Client: What surface does this nanobody cover on its target, a cysteine-rich CPCC domain-containing protein from Actinomycetes?

The target sequence is: MSIYPCPCCGRLVHESPPGSYRICPVCGWEDDLVQLRWPGIRGANRCSLIEAQWLYRESGVADPKFIPKVRFPNESWPLEVGFRVIIPDFDDFEPDGLMEMEWPEDGTRLYWWRPSFWRRSRGGVDSEA

The starting nanobody is: QVQLVESGGGLVQAGDSLRLSCAASGRTSNIAAMAWFRQAPGKEREFVAAIERRNGDTYYADSVRGRFTISKDNAKNTVNLRMNSLKSEDTAIYYCAALSIDRGDDRYSMKFKLYWGQGTQVTVSS

Computed backbone of the complex, before any changes:
């Protein structure tokens, strides 16, 4: 069974591919595939993914409503090697809500920090990694 | 509103070490992270390393992990990149970047701005 990262905190917490709607036990981010594809919009979470990443870094949770509920940022959940926050104006996301292409068959191709990120140069070909 | 100035580039031999510095000035209070990117001839600009201002968390591209170290001096608003075991593939213009976050009245609202320096050349000869 593969373990998948939470895109907010980067911890390997999910037993399902992205889009499970499971809540990350570390930061409280709900695994909404729409917010991964368009990280500037709101969806299942009240914050956008980009906002939640910085709220987590400030407060330990992806949404302030979880502050009394989330007890530990926990090092027993390993950080995915290579994970980093979204760098707005550098990472190549579609404009919010604009569907220029079909969904990728493999939702992990939406992970912006990986060489396999679907919008990387040359149409998602991973030959240069 | 933020100006970034890189220094420390130059010509070195493969295997050498080099230290880059980047000084931020202007409205630096909203800077949340500083980073290094690089652009080799004929290639797209790529992420190298980043450091968060408050907690010091660091991030590295796989191609530099274990060889490069990013560090910060918050008192001087500077970030440094120590580059060890340099290879010819590291030849590039290195750019400093700063991510600024402006918070709105709603604690869910954030405005992000990425600022760029002018770049400093690093050339690694074999």
């Amino acid at each position: 069974m593969s373990i998948y990262p939470c895109p907010c905190c980067g911890r390997l917490v999910h037993e399902s591919p992205p889009g499970s709607y499971r809540i990350c036990p570390v930061c409280g981010w709900e695994d909404d595939l729409v917010q991964l594809r368009w990280p500037g919009i709101r969806g299942a979470n009240r914050c956008s993914l980009i906002e939640a990443q910085w709220l987590y870094r400030e407060s330990g949770v992806a949404d302030p409503k979880f502050i009394p509920k989330v007890r530990f940022p926990n090092e027993s959940w390993p950080l995915e090697v290579g994970f980093r926050v979204i760098i707005p104006d550098f990472d190549d996301f579609e404009p919010d809500g604009l569907m220029e292409m079909e969904w990728p068959e493999d939702g992990t191709r939406l992970y912006w920090w990986r060489p396999s990120f679907w919008r990387r140069s040359r149409g998602g070909v991973d030959s240069e990694a | 509103q933020v100006q970034l100035v890189e220094s420390g580039g130059g010509l070195v031999q493969a295997g050498d070490s080099l230290r880059l510095s980047c000084a931020a000035s202007g409205r630096t209070s909203n800077i949340a992270a500083m980073a290094w990117f690089r652009q080799a001839p004929g290639k797209e600009r790529e992420f190298v390393a980043a450091i968060e201002r408050r907690n010091g968390d660091t991030y590295y591209a796989d191609s530099v992990r274990g060889r490069f170290t990013i560090s910060k001096d918050n008192a001087k608003n500077t970030v440094n990149l120590r580059m060890n075991s340099l290879k010819s593939e590291d030849t590039a213009i290195y750019y400093c970047a700063a991510l600024s976050i402006d918070r709105g009245d709603d604690r869910y609202s954030m405005k992000f701005k990425l600022y760029w320096g002018q770049g400093t050349q690093v050339t690694v000869s074999s």

Consultant: It covers a helix bearing target W54, R57 and E58, and a neighboring loop running through R84, I87, P88 and F90. Numbering is sequential along each chain, not by an antibody scheme. Structures and outcomes alike are computed, with each verdict resting on a model's score for the interface rather than an experiment.

Client: The first step is E52Y/Y59G/R107K. In CDR2, E52 lies against target W54 and forms a salt bridge with R57, while Y59 hydrogen-bonds to that arginine and rests on R84. In CDR3, R107 grazes target L55. What happens?

Consultant: The variant is expected to be a weaker binder, so the start stays. Y52 still meets target W54 and R57 but loses the bridge, G59 only brushes F83, and K107 has no lasting contact. Losing two polar links to the arginine, along with the ring at 59, may explain it.

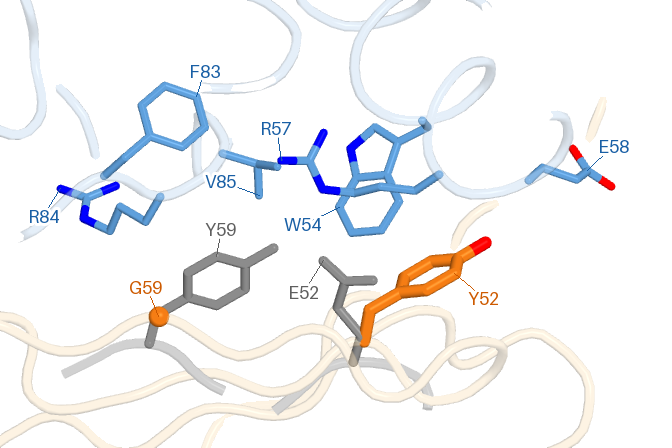
E52Y and Y59G near target W54, R57, F83 and R84, with old side chains gray, new ones orange and target residues blue. In every panel, a dashed line is a polar contact in that particular model; the discussion ignores those that don't recur across predictions.

Client: What about R107K/S109A/L114Y, all in CDR3? R107 and S109 skim target L55 and E51 respectively, and L114 sits against I87 and D89.

Consultant: That design is far less likely to bind, by the model, which finds no reliable placement for it. Tyrosine may be too bulky for the leucine's site, though the three replacements cannot be separated.

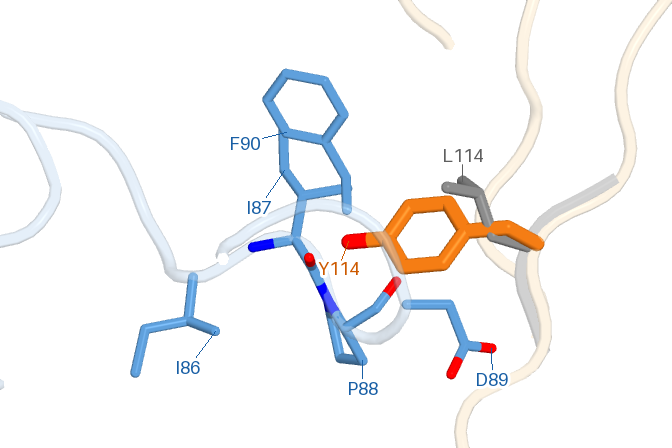
L114Y beside target I87, P88 and D89, with the variant overlaid on the earlier design's pose.

Client: And L99F? This CDR3 leucine nestles against target W54 and P88.

Consultant: It is expected to hurt badly, and the complex becomes uncertain. Both side chains are hydrophobic, so the likely issue is shape: a rigid ring may not fit between the target's helix and loop.

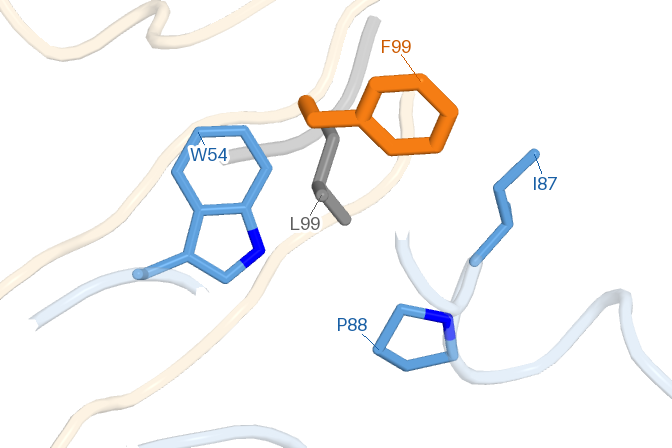
L99F with target W54, I87 and P88.

Client: How does Y108D fare? The CDR3 tyrosine leans on target C47 and P64.

Consultant: It is superior by the score and becomes the best design so far. Yet D108 makes no consistent target contact, so the contacts don't explain the gain. The tyrosine's packing appears dispensable.

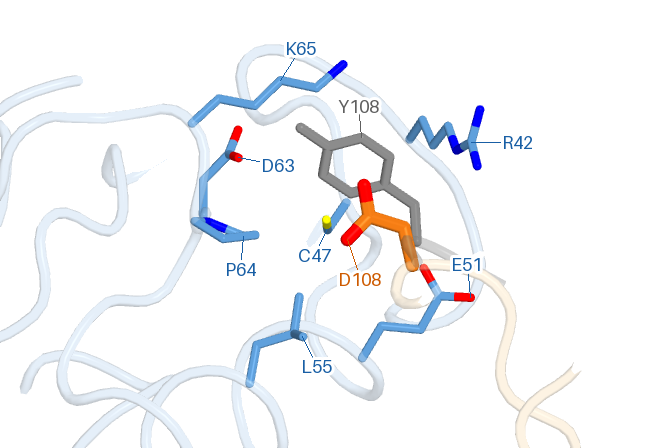
Y108D near target R42, C47, P64 and K65.

Client: With D108 in place, consider A32R/R103I. A32 in CDR1 touches target W54, and R103 in CDR3 forms a salt bridge with target E58.

Consultant: The pair is inferior by the score and is dropped. I103 loses touch with the target, while R32 keeps the tryptophan contact and bridges to E58, as does binder R54. Pairing that glutamate from other positions seems insufficient, or arginine may crowd the alanine's site.

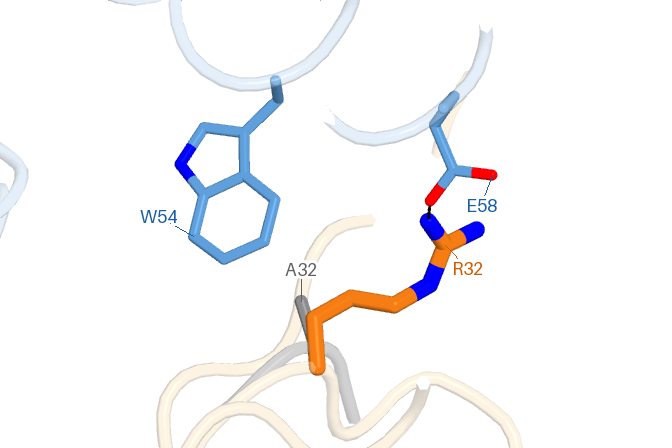
A32R beside target W54 and E58.

Client: What does F112Y do? The CDR3 phenylalanine lies among target I50, W54 and P88.

Consultant: The result is expected to be a much weaker binder, with no dependable pose. Only a hydroxyl is added, which suggests that this hydrophobic pocket offers it neither room nor a hydrogen-bond partner.

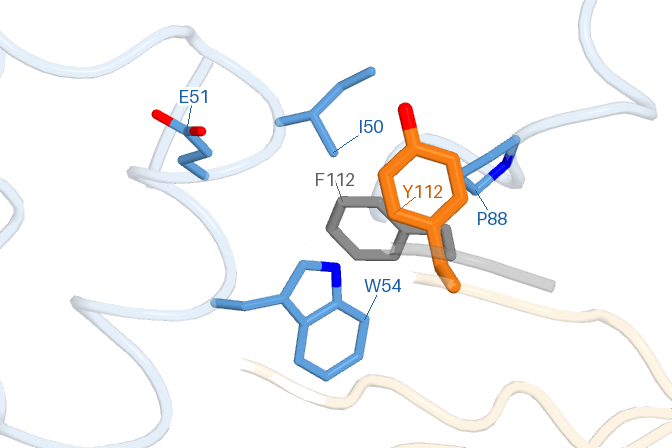
F112Y among target I50, E51, W54 and P88.

Client: Next is R54Y/S109T. Binder R54, in CDR2, rests on target E58 and hydrogen-bonds to its backbone, while S109 grazes target E51.

Consultant: The score is about level, so the best design so far stands. Y54 spreads over target W54, R57 and E58, T109 has no stable contact, and binder E52 loses its bridge to R57. Added packing may offset the lost polar links.

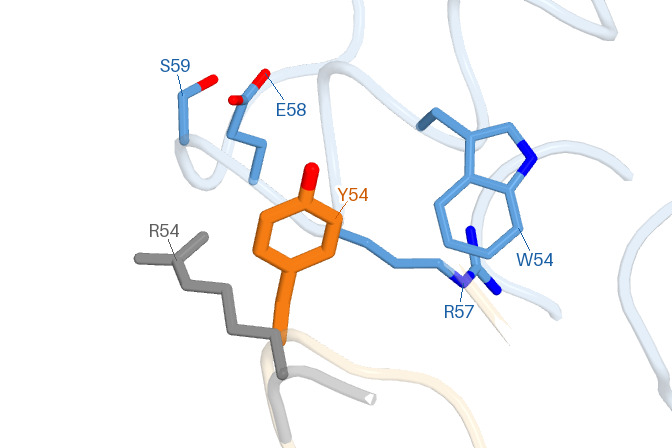
R54Y with target W54, R57 and E58.

Client: How about E52R/M110Y? E52 touches target W54 and pairs with R57, and M110 in CDR3 lies across target E51, W54 and L55.

Consultant: This is expected to hurt severely, and the model cannot place the binder with confidence. R52 would put a positive charge by the target's arginine, and tyrosine may follow the helix less well than flexible methionine. Either or both could be responsible.

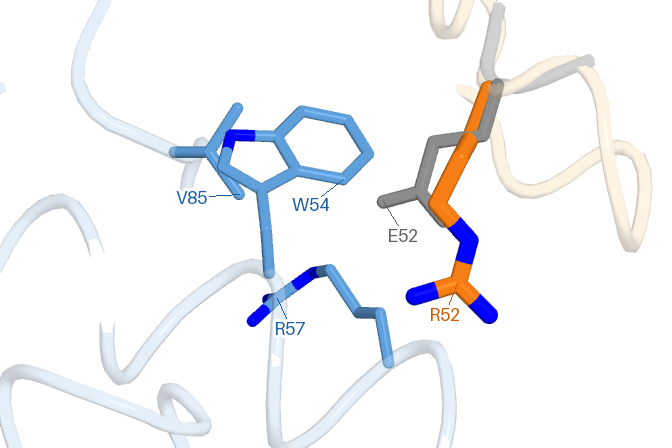
E52R near target W54, R57 and V85, with the variant superimposed on the earlier design's pose.

Client: And Y59D/R103G? Y59 now rests on target F83 and R84, and R103 bridges to target E58.

Consultant: It is far inferior by the score, with no trustworthy complex. The pair removes a ring from the target's loop and a charge from its helix, and glycine may loosen CDR3 too. Their shares of the loss are unknown.

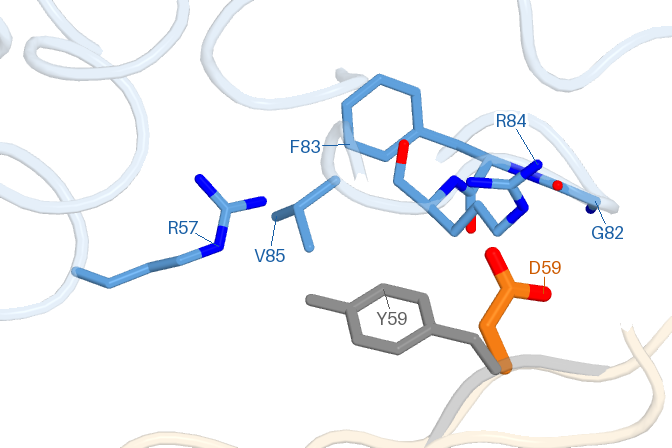
Y59D near target R57, F83 and R84, with the variant laid over the earlier design's pose.

Client: What follows from E52L/Y59F/S109R? E52 meets target W54 and bridges to R57, Y59 covers F83 and R84, and S109 just reaches E51.

Consultant: This design is more likely to bind, by the model, and all three replacements carry forward. L52 keeps both neighbors without the bridge, and F59 extends to target V85. Binder N55 hydrogen-bonds to the backbone of target R57, and the backbone of binder M110 to target E51. These gains may outweigh R109's approach to the like-charged target R42, but no single replacement can take the credit.

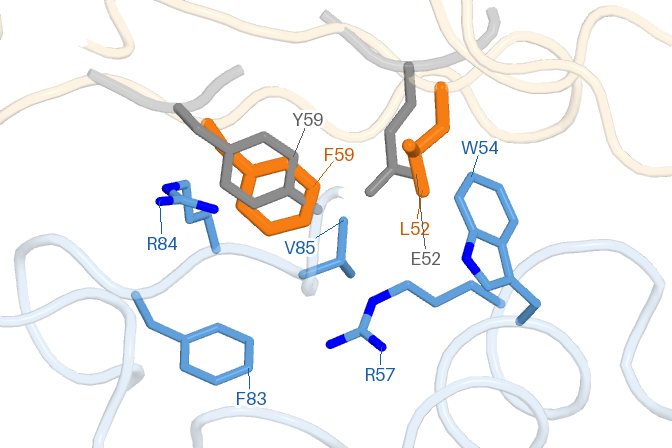
Y59F and E52L with target W54, R57, F83, R84 and V85.

Client: From there, what about A33L/L52E? A33 in CDR1 touches target W54, and L52 lies against W54 and R57.

Consultant: It is expected to be a stronger binder and is the new best design so far. L33 spans target W54 and I87, and E52 restores the bridge to R57. Binder N55 loses its hydrogen bond, and F59 leaves target F83 and V85. Fuller packing between helix and loop, together with the charge pair, probably more than compensates.

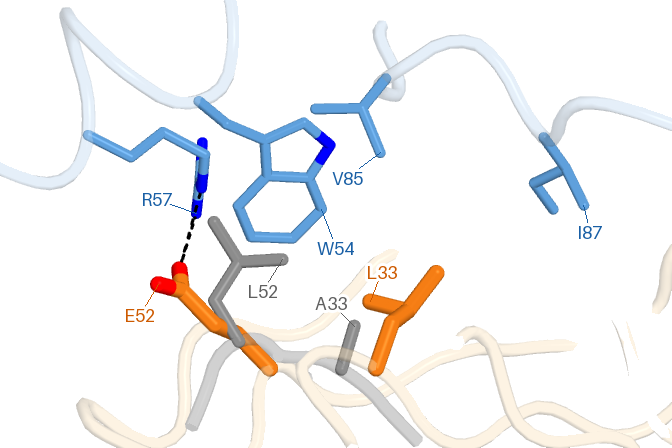
L52E and A33L with target W54, R57, V85 and I87.

Client: What does F59Y do here, where the phenylalanine rests on target R84?

Consultant: It is expected neither to help nor to hurt, so F59 stays. Y59 adds contact with target F83 and a hydrogen bond to R57, while binder D57 loses its salt bridge to that arginine. One polar partner seems to substitute for another, and either ring serves.

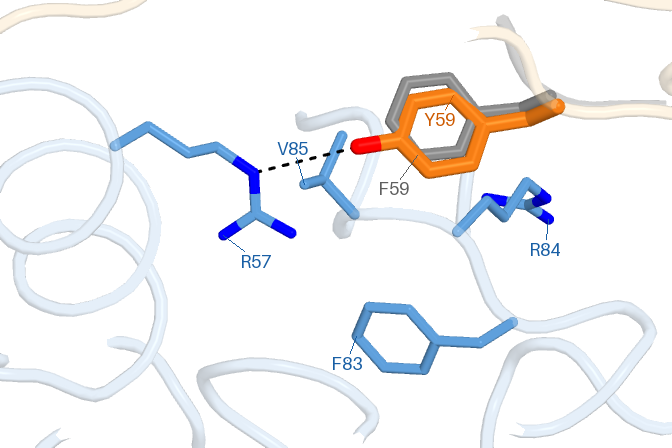
F59Y with target R57, F83, R84 and V85.

Client: Consider L33G/F112I/L114I. L33 contacts target W54 and I87, F112 meets I50, W54 and P88, and L114 touches I87 and D89.

Consultant: The variant is much less likely to bind, by the model, and has no convincing pose. Shrinking two side chains and shifting the branch of a third probably leaves gaps in the hydrophobic center.

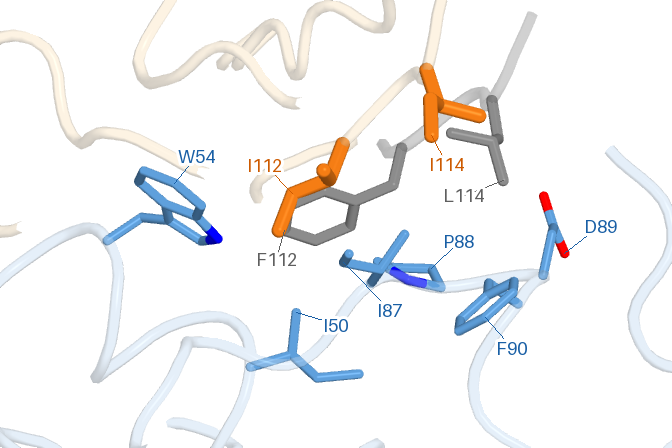
F112I and L114I with target I50, W54, I87, P88 and D89.

Client: And E52L/M110L? E52 touches target W54 and pairs with R57. M110 covers target E51, W54 and L55, and its backbone hydrogen-bonds to E51.

Consultant: The combination is expected to hurt and is set aside. L110 keeps the hydrogen bond but misses target L55, and L52 touches only R57, without a bridge. Binder D57 and R103 lose their bridges too, and L33 leaves target I87. Binder R54 gains a bridge to target E58 and F59 regains F83 and V85, apparently not enough. Since L52 also appears in an earlier improvement, the shorter reach of L110 is a suspect, though untested alone.

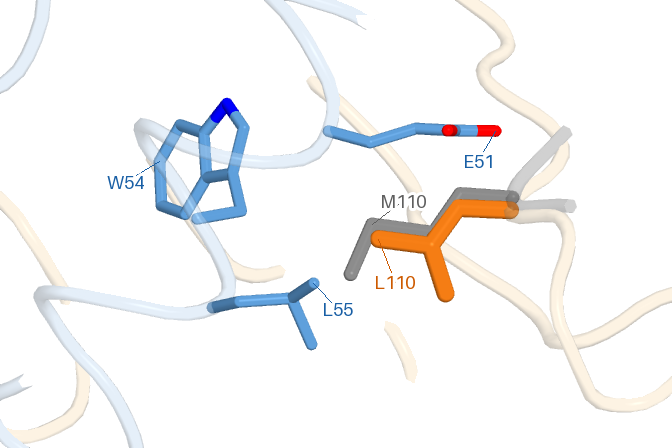
M110L with target E51, W54 and L55.

Client: What about D57S? This CDR2 aspartate forms a salt bridge with target R57.

Consultant: The variant is about as likely to bind, by the model, so D57 stays. S57 makes no persistent contact. The bridge seems optional, perhaps because binder E52 already pairs with that arginine.

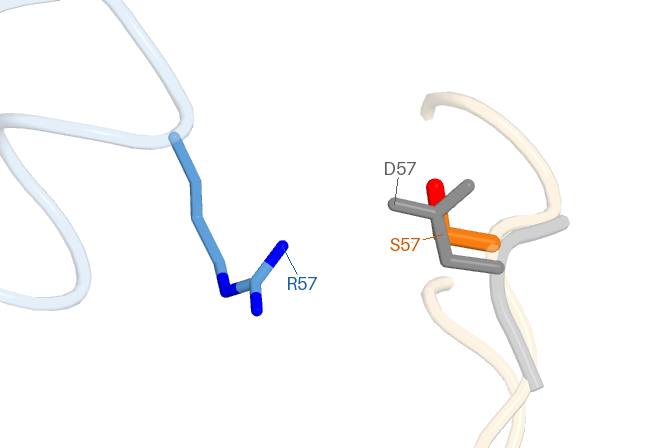
D57S beside target R57.

Client: Which design is best overall?

Consultant: The one carrying A33L/Y59F/Y108D/S109R, which is expected to be a far stronger binder than the start and has a confidently modelled interface. In it, R109 bridges to target E51 while remaining near R42.

Its sequence is: QVQLVESGGGLVQAGDSLRLSCAASGRTSNIALMAWFRQAPGKEREFVAAIERRNGDTFYADSVRGRFTISKDNAKNTVNLRMNSLKSEDTAIYYCAALSIDRGDDRDRMKFKLYWGQGTQVTVSS

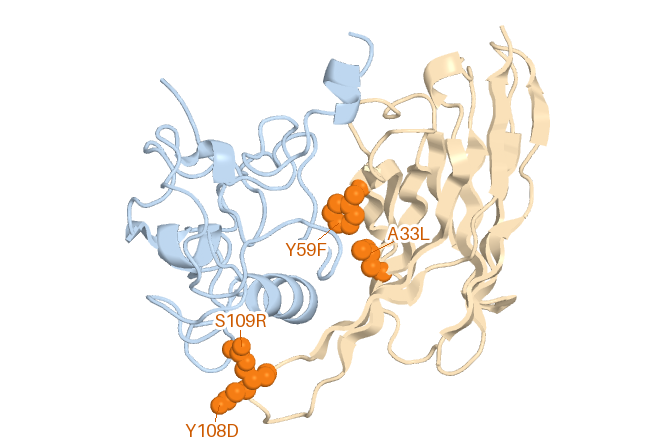
The final complex, with the target pale blue, the binder pale orange and side chains that differ from the start as orange spheres.

Client: So what does this target want from a binder?

Consultant: The predictions favor closely fitted hydrophobic side chains around target W54, I87 and P88. Binder L99 and F112 have the clearest support, since a slightly larger residue at either is very costly. L33, M110 and L114 belong to the same patch, though their evidence comes from combined replacements. Framework F37, F47 and W116 cover the target's loop but are never varied.

Around that center, the predictions favor phenylalanine or tyrosine at binder 59 over target R84, glutamate at 52 facing target R57, and arginine at 103 facing target E58. The bridge from 52 is not essential, the one from binder D57 appears spare, and aspartate suits 108 better than tyrosine. They argue against a ring at 99 or a hydroxyl at 112 and, less certainly, against a positive charge at 52, losing the ring at 59, or shrinking the hydrophobic center.